The binder covers a patch of strands, bordered by loops and helical turns, on a type II toxin-antitoxin system HicB family antitoxin from Burkholderiaceae. The patch mixes aromatic and small side chains with several acidic ones. The binder is a 118-residue nanobody, and both chains are numbered sequentially rather than by an antibody scheme. All structures and outcomes here are computed, not measured.

Target sequence: MKYTRFKKRPGKQSHLQARRGPRENCTLSYPIDLTPHSNSTLFVTFADVPEATSVGDNEANAIVQALDALEAAVEIYFAEMRMIPLSSRATRGQCVVTLPALVTSKVLFANEMLRQG

Starting nanobody: QVKLEESGGGLVQAGGSLRLSCAASGRTDGIFIMGWFRQTPGKERELVAAINTVTGRTHYADSVKGRFTISRDNAKSTVYLQMNSLKPEDTAVYYCAAFDSRTHTEYWGPGTQVTVSS

Backbone model:
């Protein structure tokens, strides 16, 4: 049985790709704690953003409600011109709620503007 | 450290209305969610409605949507439950609850009886 050769492309990778500098984390994923109550009710708390505390009828619903609550809390920070807390690292096994990219960009921009005064 | 005081329960005919009140006092700065649970004998407490005390976002059990409305008065640290179109199935002890988001401590009122007669 004959070995089939795979031919390499004749061109070489001759262009240096500009290496981006160290990447800043452009994703804000906030750790949550789920506290069960009776009848599958779940309370969701955010250590970084306690204003986003929420509740749901089950785990999937609670996480959806938590994202909505987080976005609402962020809007309050915007309106009050307060530094929005950035996300902490999740501990092992901890769930996270991730802000949409557009909202993340607004948070980082607003915080930078407040830092500059 | 948080005390909850409920009022407004009683006896009402089916189709009628009641308004429950819950006043929170003490150290409430960690309380970001308050709500109402209800319990019938032999069953677990079930969530009826909840409100976030900062954002004003609300959550309702399916069984009460469109009939019950939770609201708050931040100046008085008070939440209300307006119960309209009451049914005999709404008969229960209603408990006000507050959840401290930082310590995960639950605070409960003593409960108020709501009885809906046919």
């Amino acid at each position: 049985m004959k070995y089939t050769r795979f031919k390499k492309r004749p061109g070489k990778q001759s262009h240096l790709q500009a290496r981006r500098g160290p990447r800043e984390n452009c994703t804000l994923s906030y750790p949550i704690d789920l506290t069960p109550h009776s009848n599958s009710t779940l309370f969701v708390t955010f250590a970084d953003v306690p204003e986003a505390t929420s509740v749901g009828d089950n785990e999937a619903n609670a996480i959806v409600q938590a994202l909505d609550a987080l976005e609402a809390a962020v809007e309050i920070y915007f309106a009050e011109m307060r530094m929005i807390p950035l996300s902490s690292r999740a501990t092992r096994g901890q769930c996270v709620v991730t802000l949409p990219a557009l909202v993340t960009s607004k948070v980082l921009f607003a915080n930078e503007m407040l830092r500059q005064g | 450290q948080v005390k909850l005081e409920e009022s407004g329960g009683g006896l009402v005919q089916a189709g009628g209305s009641l308004r429950l009140s819950c006043a929170a006092s003490g150290r409430t700065d960690g309380i970001f969610i308050m709500g109402w649970f209800r319990q019938t004998p032999g069953k677990e407490r079930e969530l009826v409605a909840a409100i976030n005390t900062v954002t004003g976002r609300t959550h309702y059990a399916d069984s009460v949507k469109g009939r019950f409305t939770i609201s708050r008065d931040n100046a008085k640290s008070t939440v209300y439950l307006q119960m309209n179109s009451l049914k005999p199935e709404d008969t229960a002890v209603y408990y006000c609850a507050a959840f401290d988001s930082r310590t995960h401590t639950e605070y409960w009122g003593p409960g108020t009886q709501v009885t809906v007669s046919s």

Each design makes one substitution in the running best, initially the starting nanobody, and is compared with it.

## Design 1: position 101

Arginine in place of Ser101, in CDR3, is predicted to weaken binding greatly. The serine sits against the target's Thr53 and hydrogen-bonds to it, whereas the arginine variant cannot be placed reliably on the target. A long, charged side chain probably does not fit a site suited to a small hydroxyl.

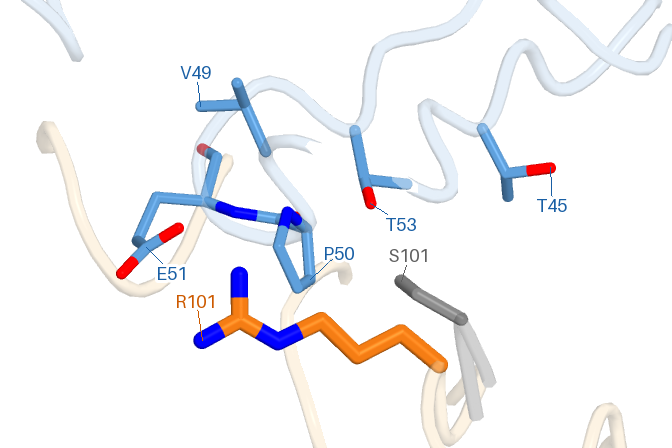
Arginine in place of Ser101, overlaid on the earlier pose near target Thr53, with the old side chain gray, the new one orange and target residues blue. In every panel, a dashed line is a polar contact in that particular model; a bond that most other predictions lack is treated as absent in the text.

## Design 2: position 106

With serine in place of Glu106, also in CDR3, the design is far inferior by the score. The glutamate lies against the target's His37 and forms a hydrogen bond with it. Serine has neither its reach nor its charge, which may be why no dependable complex emerges.

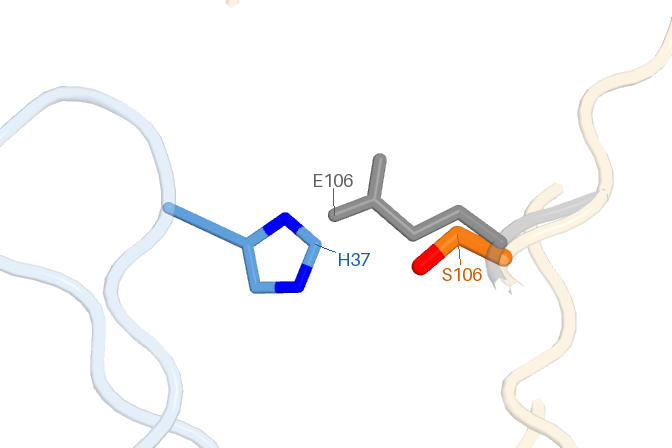
Serine in place of Glu106, overlaid on the earlier pose beside target His37.

## Design 3: position 32

Aspartate in place of Phe32, in CDR1, is predicted to weaken binding sharply. The phenyl ring rests on the target's Pro50 and Glu51, and without it the binding mode is uncertain. Aspartate offers proline little nonpolar surface and would bring a negative charge close to the glutamate.

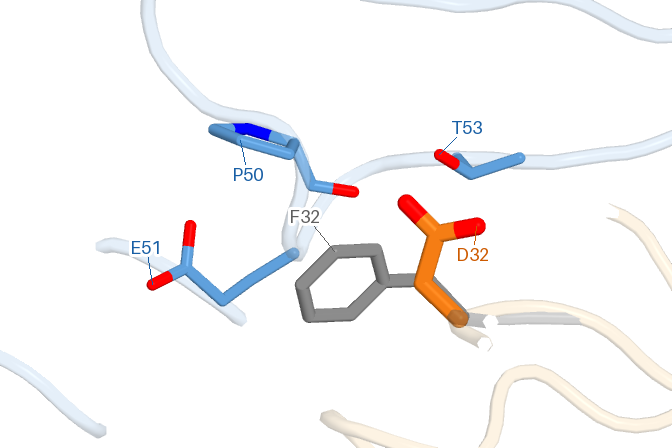
Aspartate in place of Phe32, overlaid on the earlier pose near target Pro50, Glu51 and Thr53.

## Design 4: position 52

Leucine in place of Asn52, in CDR2, is far inferior by the score. The asparagine hydrogen-bonds to the target backbone at Glu51 and Thr53. Leucine is similar in size but cannot make those bonds, a likely reason the model finds no convincing arrangement for the pair.

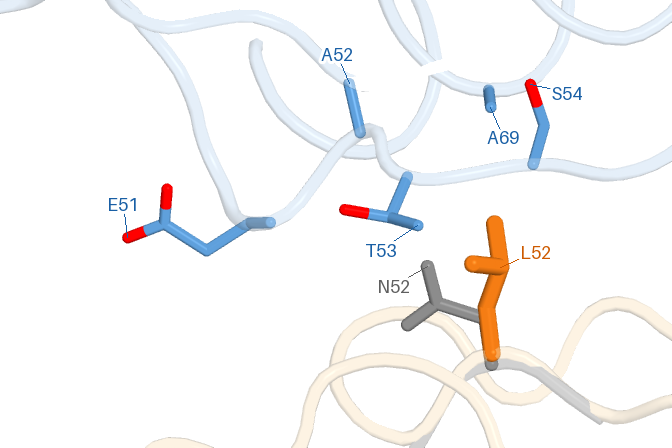
Leucine in place of Asn52, overlaid on the earlier pose near target Glu51, Ala52 and Thr53.

## Design 5: position 99

Methionine in place of Phe99, in CDR3, is predicted to weaken binding severely. The ring lies across the target's strands at Thr35, Phe43 and Thr45, while the methionine variant has no well-defined placement. Since methionine is also hydrophobic, the site seems to need the breadth and rigidity of a ring.

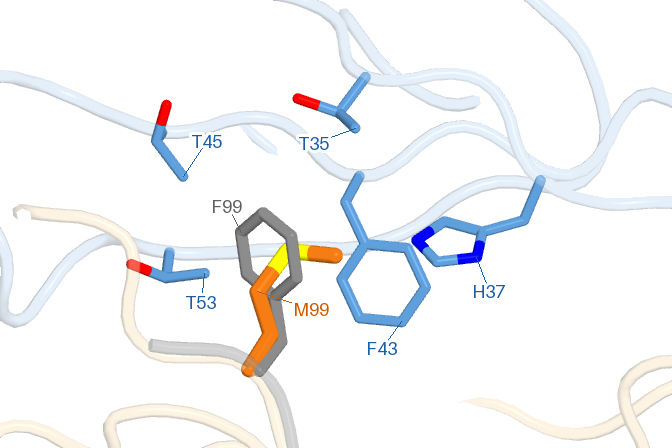
Methionine in place of Phe99, overlaid on the earlier pose near target Thr35, Phe43 and Thr45.

## Design 6: position 106

Histidine in place of Glu106 leaves the design far inferior by the score. Like glutamate, it touches and hydrogen-bonds to the target's His37. The binder's Phe37 now meets that residue too, while its Arg57 loses touch with target Ala69. These small shifts do not explain so large a drop, but the missing negative charge might.

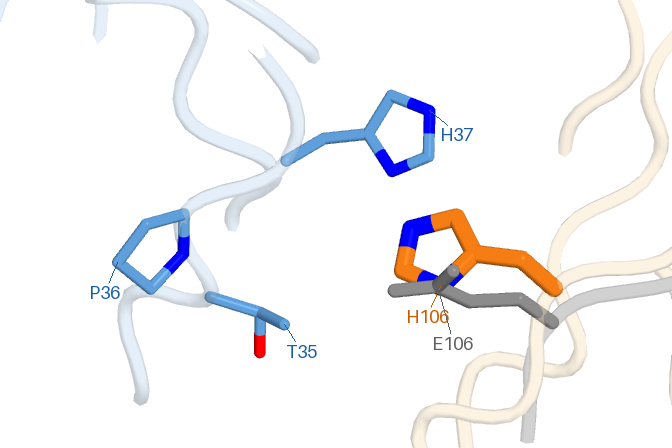
Histidine in place of Glu106, with target Thr35, Pro36 and His37.

## Design 7: position 52

Lysine in place of Asn52 is predicted to weaken binding. The bonds to the target backbone give way to contacts with target Ser54 and Ala69 and a hydrogen bond to Gln65, and neighboring CDR2 residues shed some of their own contacts. As with leucine, the likely cost is the loss of a short amide matched to the backbone.

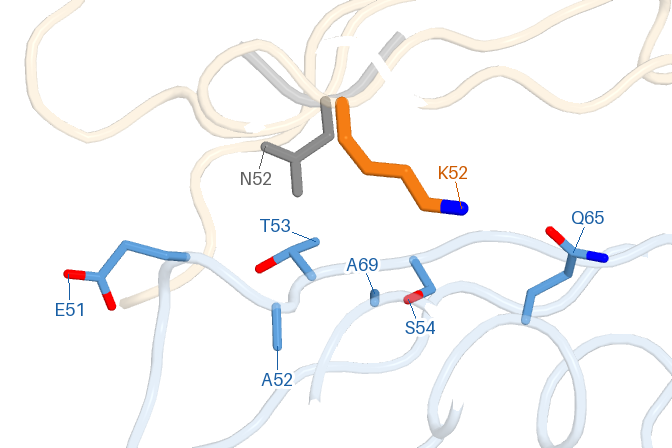
Lysine in place of Asn52, with target Glu51, Thr53, Ser54, Gln65 and Ala69.

## Design 8: position 32

With leucine in place of Phe32, the design is inferior by the score. Leucine still reaches the target's Pro50 but no longer Glu51. Elsewhere, the binder's Ile33 parts from target Val55, and its His104 loses a hydrogen bond to target Thr45. An aliphatic side chain appears to do only part of the ring's work.

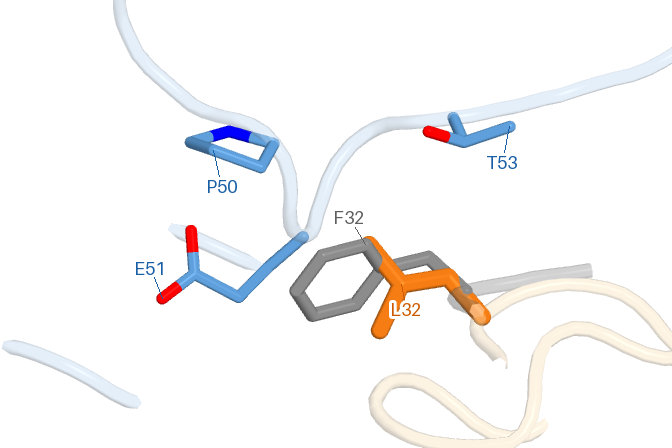
Leucine in place of Phe32, with target Pro50, Glu51 and Thr53.

## Design 9: position 55

Serine in place of Thr55, in CDR2, is predicted to strengthen binding. The threonine presses against the target's helical Ala72 and Ala73, while serine only grazes Ala72 and Ile76. The binder's His59 leaves target Gly56, and its Asp62 is no longer close to target Asp57. Removing a methyl group may let the nanobody settle with less repulsion between those acids. This design becomes the running best.

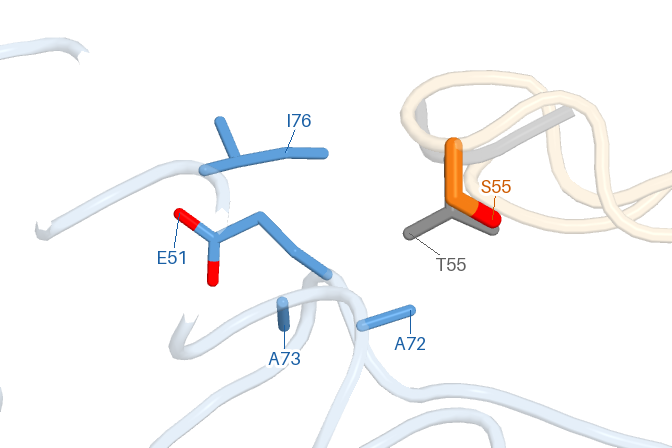
Serine in place of Thr55, with target Ala72, Ala73 and Ile76.

## Design 10: position 101

Aspartate in place of Ser101 is far inferior by the score. The hydrogen bond to target Thr53 disappears and the nanobody adopts a different pose, in which the aspartate forms a salt bridge with the target's Lys106 but lies near its Glu75. Together with the arginine result, this suggests that the original site accepts neither charge well.

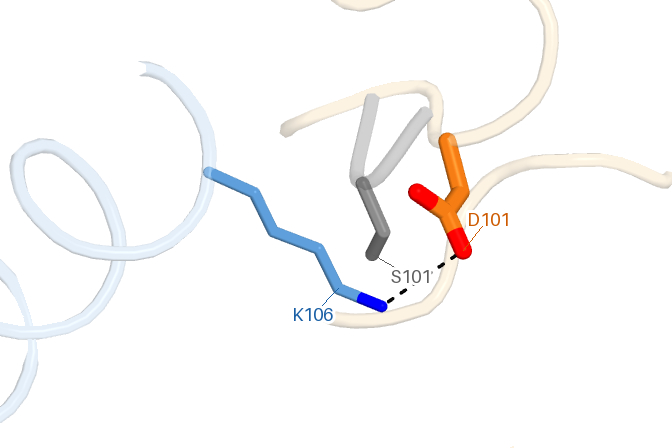
Aspartate in place of Ser101 beside target Lys106, with the old binder overlaid on the new pose.

## Design 11: position 32

Valine in place of Phe32 is predicted to weaken binding greatly. It touches the target's Glu51 and Thr53 but gives up Pro50. The binder's framework residues Phe37 and Glu44 also lose contacts, and its Asp62 is again near target Asp57. Valine is probably too short to cover the proline, which leucine could still reach.

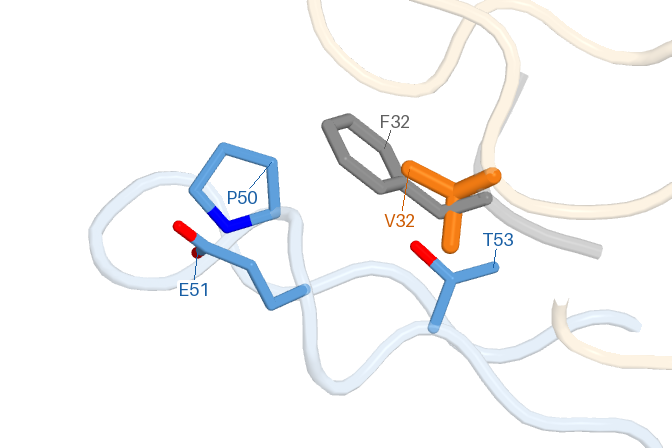
Valine in place of Phe32, with target Pro50, Glu51 and Thr53.

## Design 12: position 57

Glycine in place of Arg57, in CDR2, is inferior by the score. Arginine lies along the target's helix at Asp68 and Ala72 and forms a salt bridge with Asp68. Glycine makes no lasting contact, and the binder's Asp62 once more approaches target Asp57. The lost charge pair is a plausible cause, though a more flexible loop may contribute.

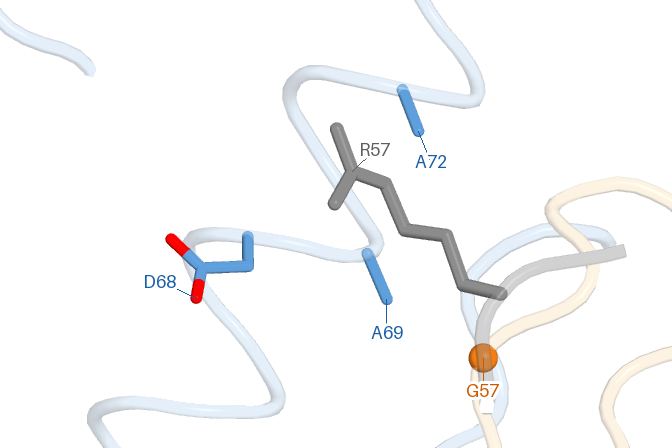
Glycine in place of Arg57, with target Asp68, Ala69 and Ala72.

## Design 13: position 104

Lysine in place of His104, in CDR3, is predicted to strengthen binding. Histidine touches the target's Asp33 and Thr45 and hydrogen-bonds to the latter. Lysine gives up Thr45 but forms a salt bridge with Asp33, and the binder's Glu106 gains contact with target Phe43. A full positive charge seems to suit the aspartate better than a mostly neutral imidazole. The running best now carries Ser55 and Lys104.

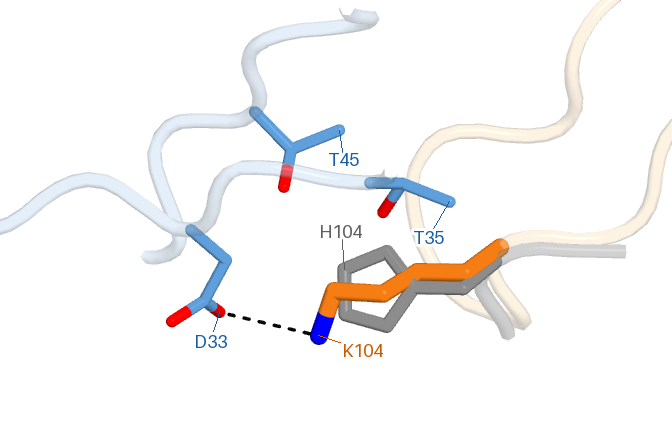
Lysine in place of His104, with target Asp33, Thr35 and Thr45.

## Design 14: position 106

With asparagine in place of Glu106, the design is far inferior by the score. The glutamate bonds to target His37 and rests against Phe43, but the shorter, neutral amide yields no trustworthy complex. Serine, histidine and asparagine can all form hydrogen bonds, so the carboxylate itself, at glutamate's length, is probably what matters.

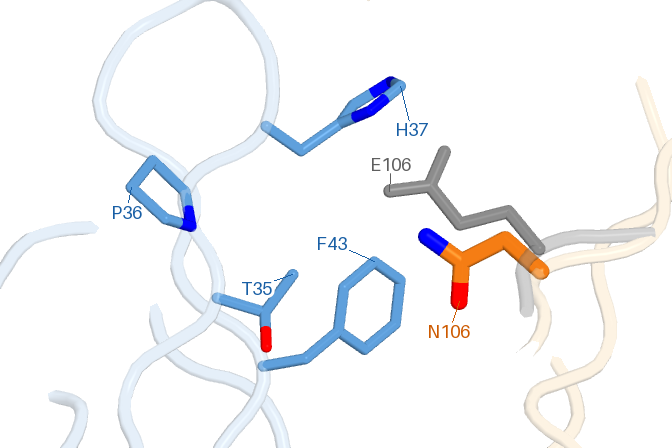
Asparagine in place of Glu106, overlaid on the earlier pose near target His37 and Phe43.

## Design 15: position 102

Tyrosine in place of Arg102, in CDR3, is predicted to strengthen binding. The arginine has no consistent partner on the target, whereas tyrosine settles against Pro50. Aromatic rings pair well with proline, and this added contact likely accounts for the gain. Tyr102 joins Ser55 and Lys104 in the running best.

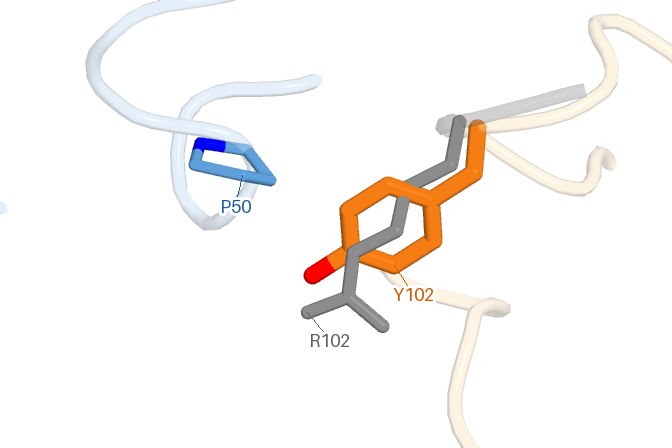
Tyrosine in place of Arg102, with target Pro50.

## Design 16: position 99

Aspartate in place of Phe99 is predicted to weaken binding sharply. The ring's contacts with target Thr35, Phe43 and Thr45 vanish with nothing in their place, and the binder's Phe37 pulls away from target His37 and Thr41. A small charged group presumably leaves this surface uncovered, and new contacts by the binder's Glu46 and His59 do not compensate.

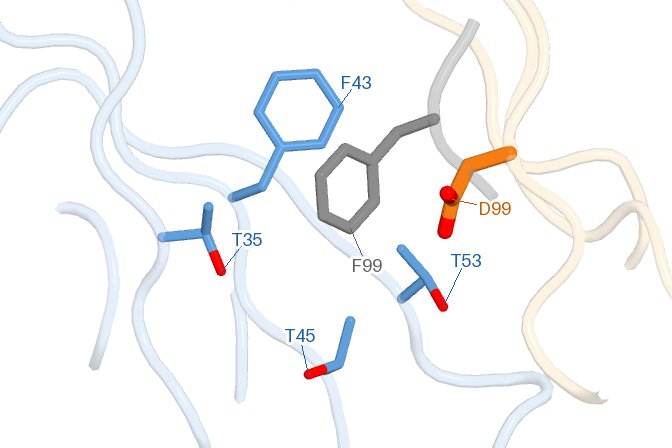
Aspartate in place of Phe99, with target Thr35, Phe43 and Thr45.

## Design 17: position 99

Asparagine in place of Phe99 is far inferior by the score. It too fails to engage the strands that the ring covers, and the binder's His59 loses a hydrogen bond to target Asn61. Because asparagine is neutral, charge alone cannot explain the losses at this position. The common factor with methionine and aspartate is the missing aromatic ring.

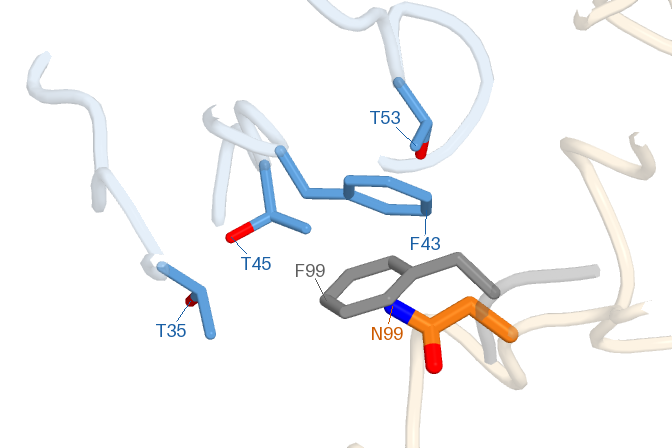
Asparagine in place of Phe99, with target Thr35, Phe43 and Thr45.

## Design 18: position 58

Glutamine in place of Thr58, in CDR2, leaves predicted binding essentially unchanged. Either side chain only brushes the target's Gln65, so the position seems to contribute little. The running best keeps its threonine.

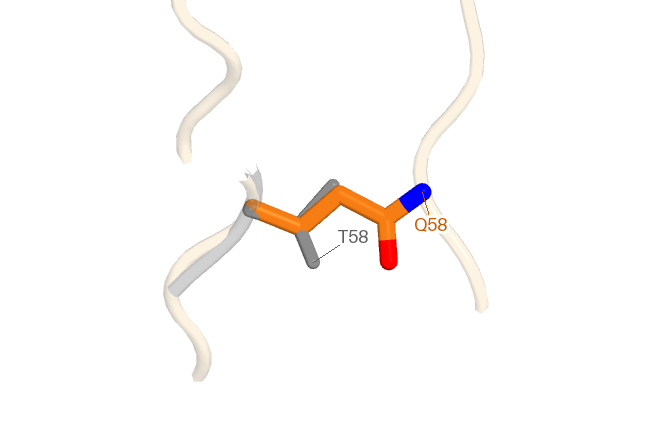
Glutamine in place of Thr58, with no target residue near enough to be drawn.

## The resulting nanobody

The best design overall has serine in place of Thr55, tyrosine in place of Arg102 and lysine in place of His104. It is far superior to the starting nanobody by the score, and its interface is modelled with confidence.

Final sequence: QVKLEESGGGLVQAGGSLRLSCAASGRTDGIFIMGWFRQTPGKERELVAAINTVSGRTHYADSVKGRFTISRDNAKSTVYLQMNSLKPEDTAVYYCAAFDSYTKTEYWGPGTQVTVSS

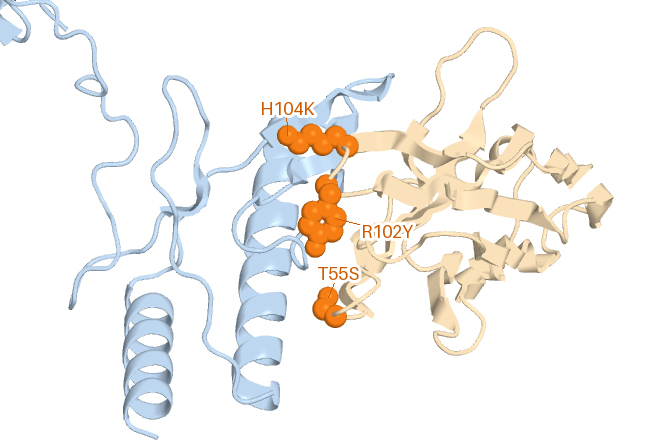
The whole final complex, with the target pale blue, the binder pale orange and the side chains that differ from the start as orange spheres.

## What the target asks of a binder

The predictions favor aromatic rings at two sites. The binder's Phe99 covers target Thr35, Phe43 and Thr45, and its Phe32 and Tyr102 both meet target Pro50. Small polar groups suit the stretch around target Thr53, with the binder's Asn52 bonding to the backbone and Ser101 to the threonine.

They also favor well-placed charges: the binder's Lys104 at target Asp33, Arg57 at target Asp68 and Glu106 at target His37. Beside the helix, serine is preferred to threonine at binder position 55, while position 58 accepts threonine or glutamine. The binder's Ile33, Phe37, Glu44, Leu47, Val54, His59 and Trp108 complete the modelled interface, but their preferences are untested.

The changes to avoid, by these predictions, are nonaromatic side chains at binder positions 32 and 99, a hydrophobic or long one at 52, either charge at 101, removal of the side chain at 57 and a neutral residue at 106, even one that keeps the hydrogen bond.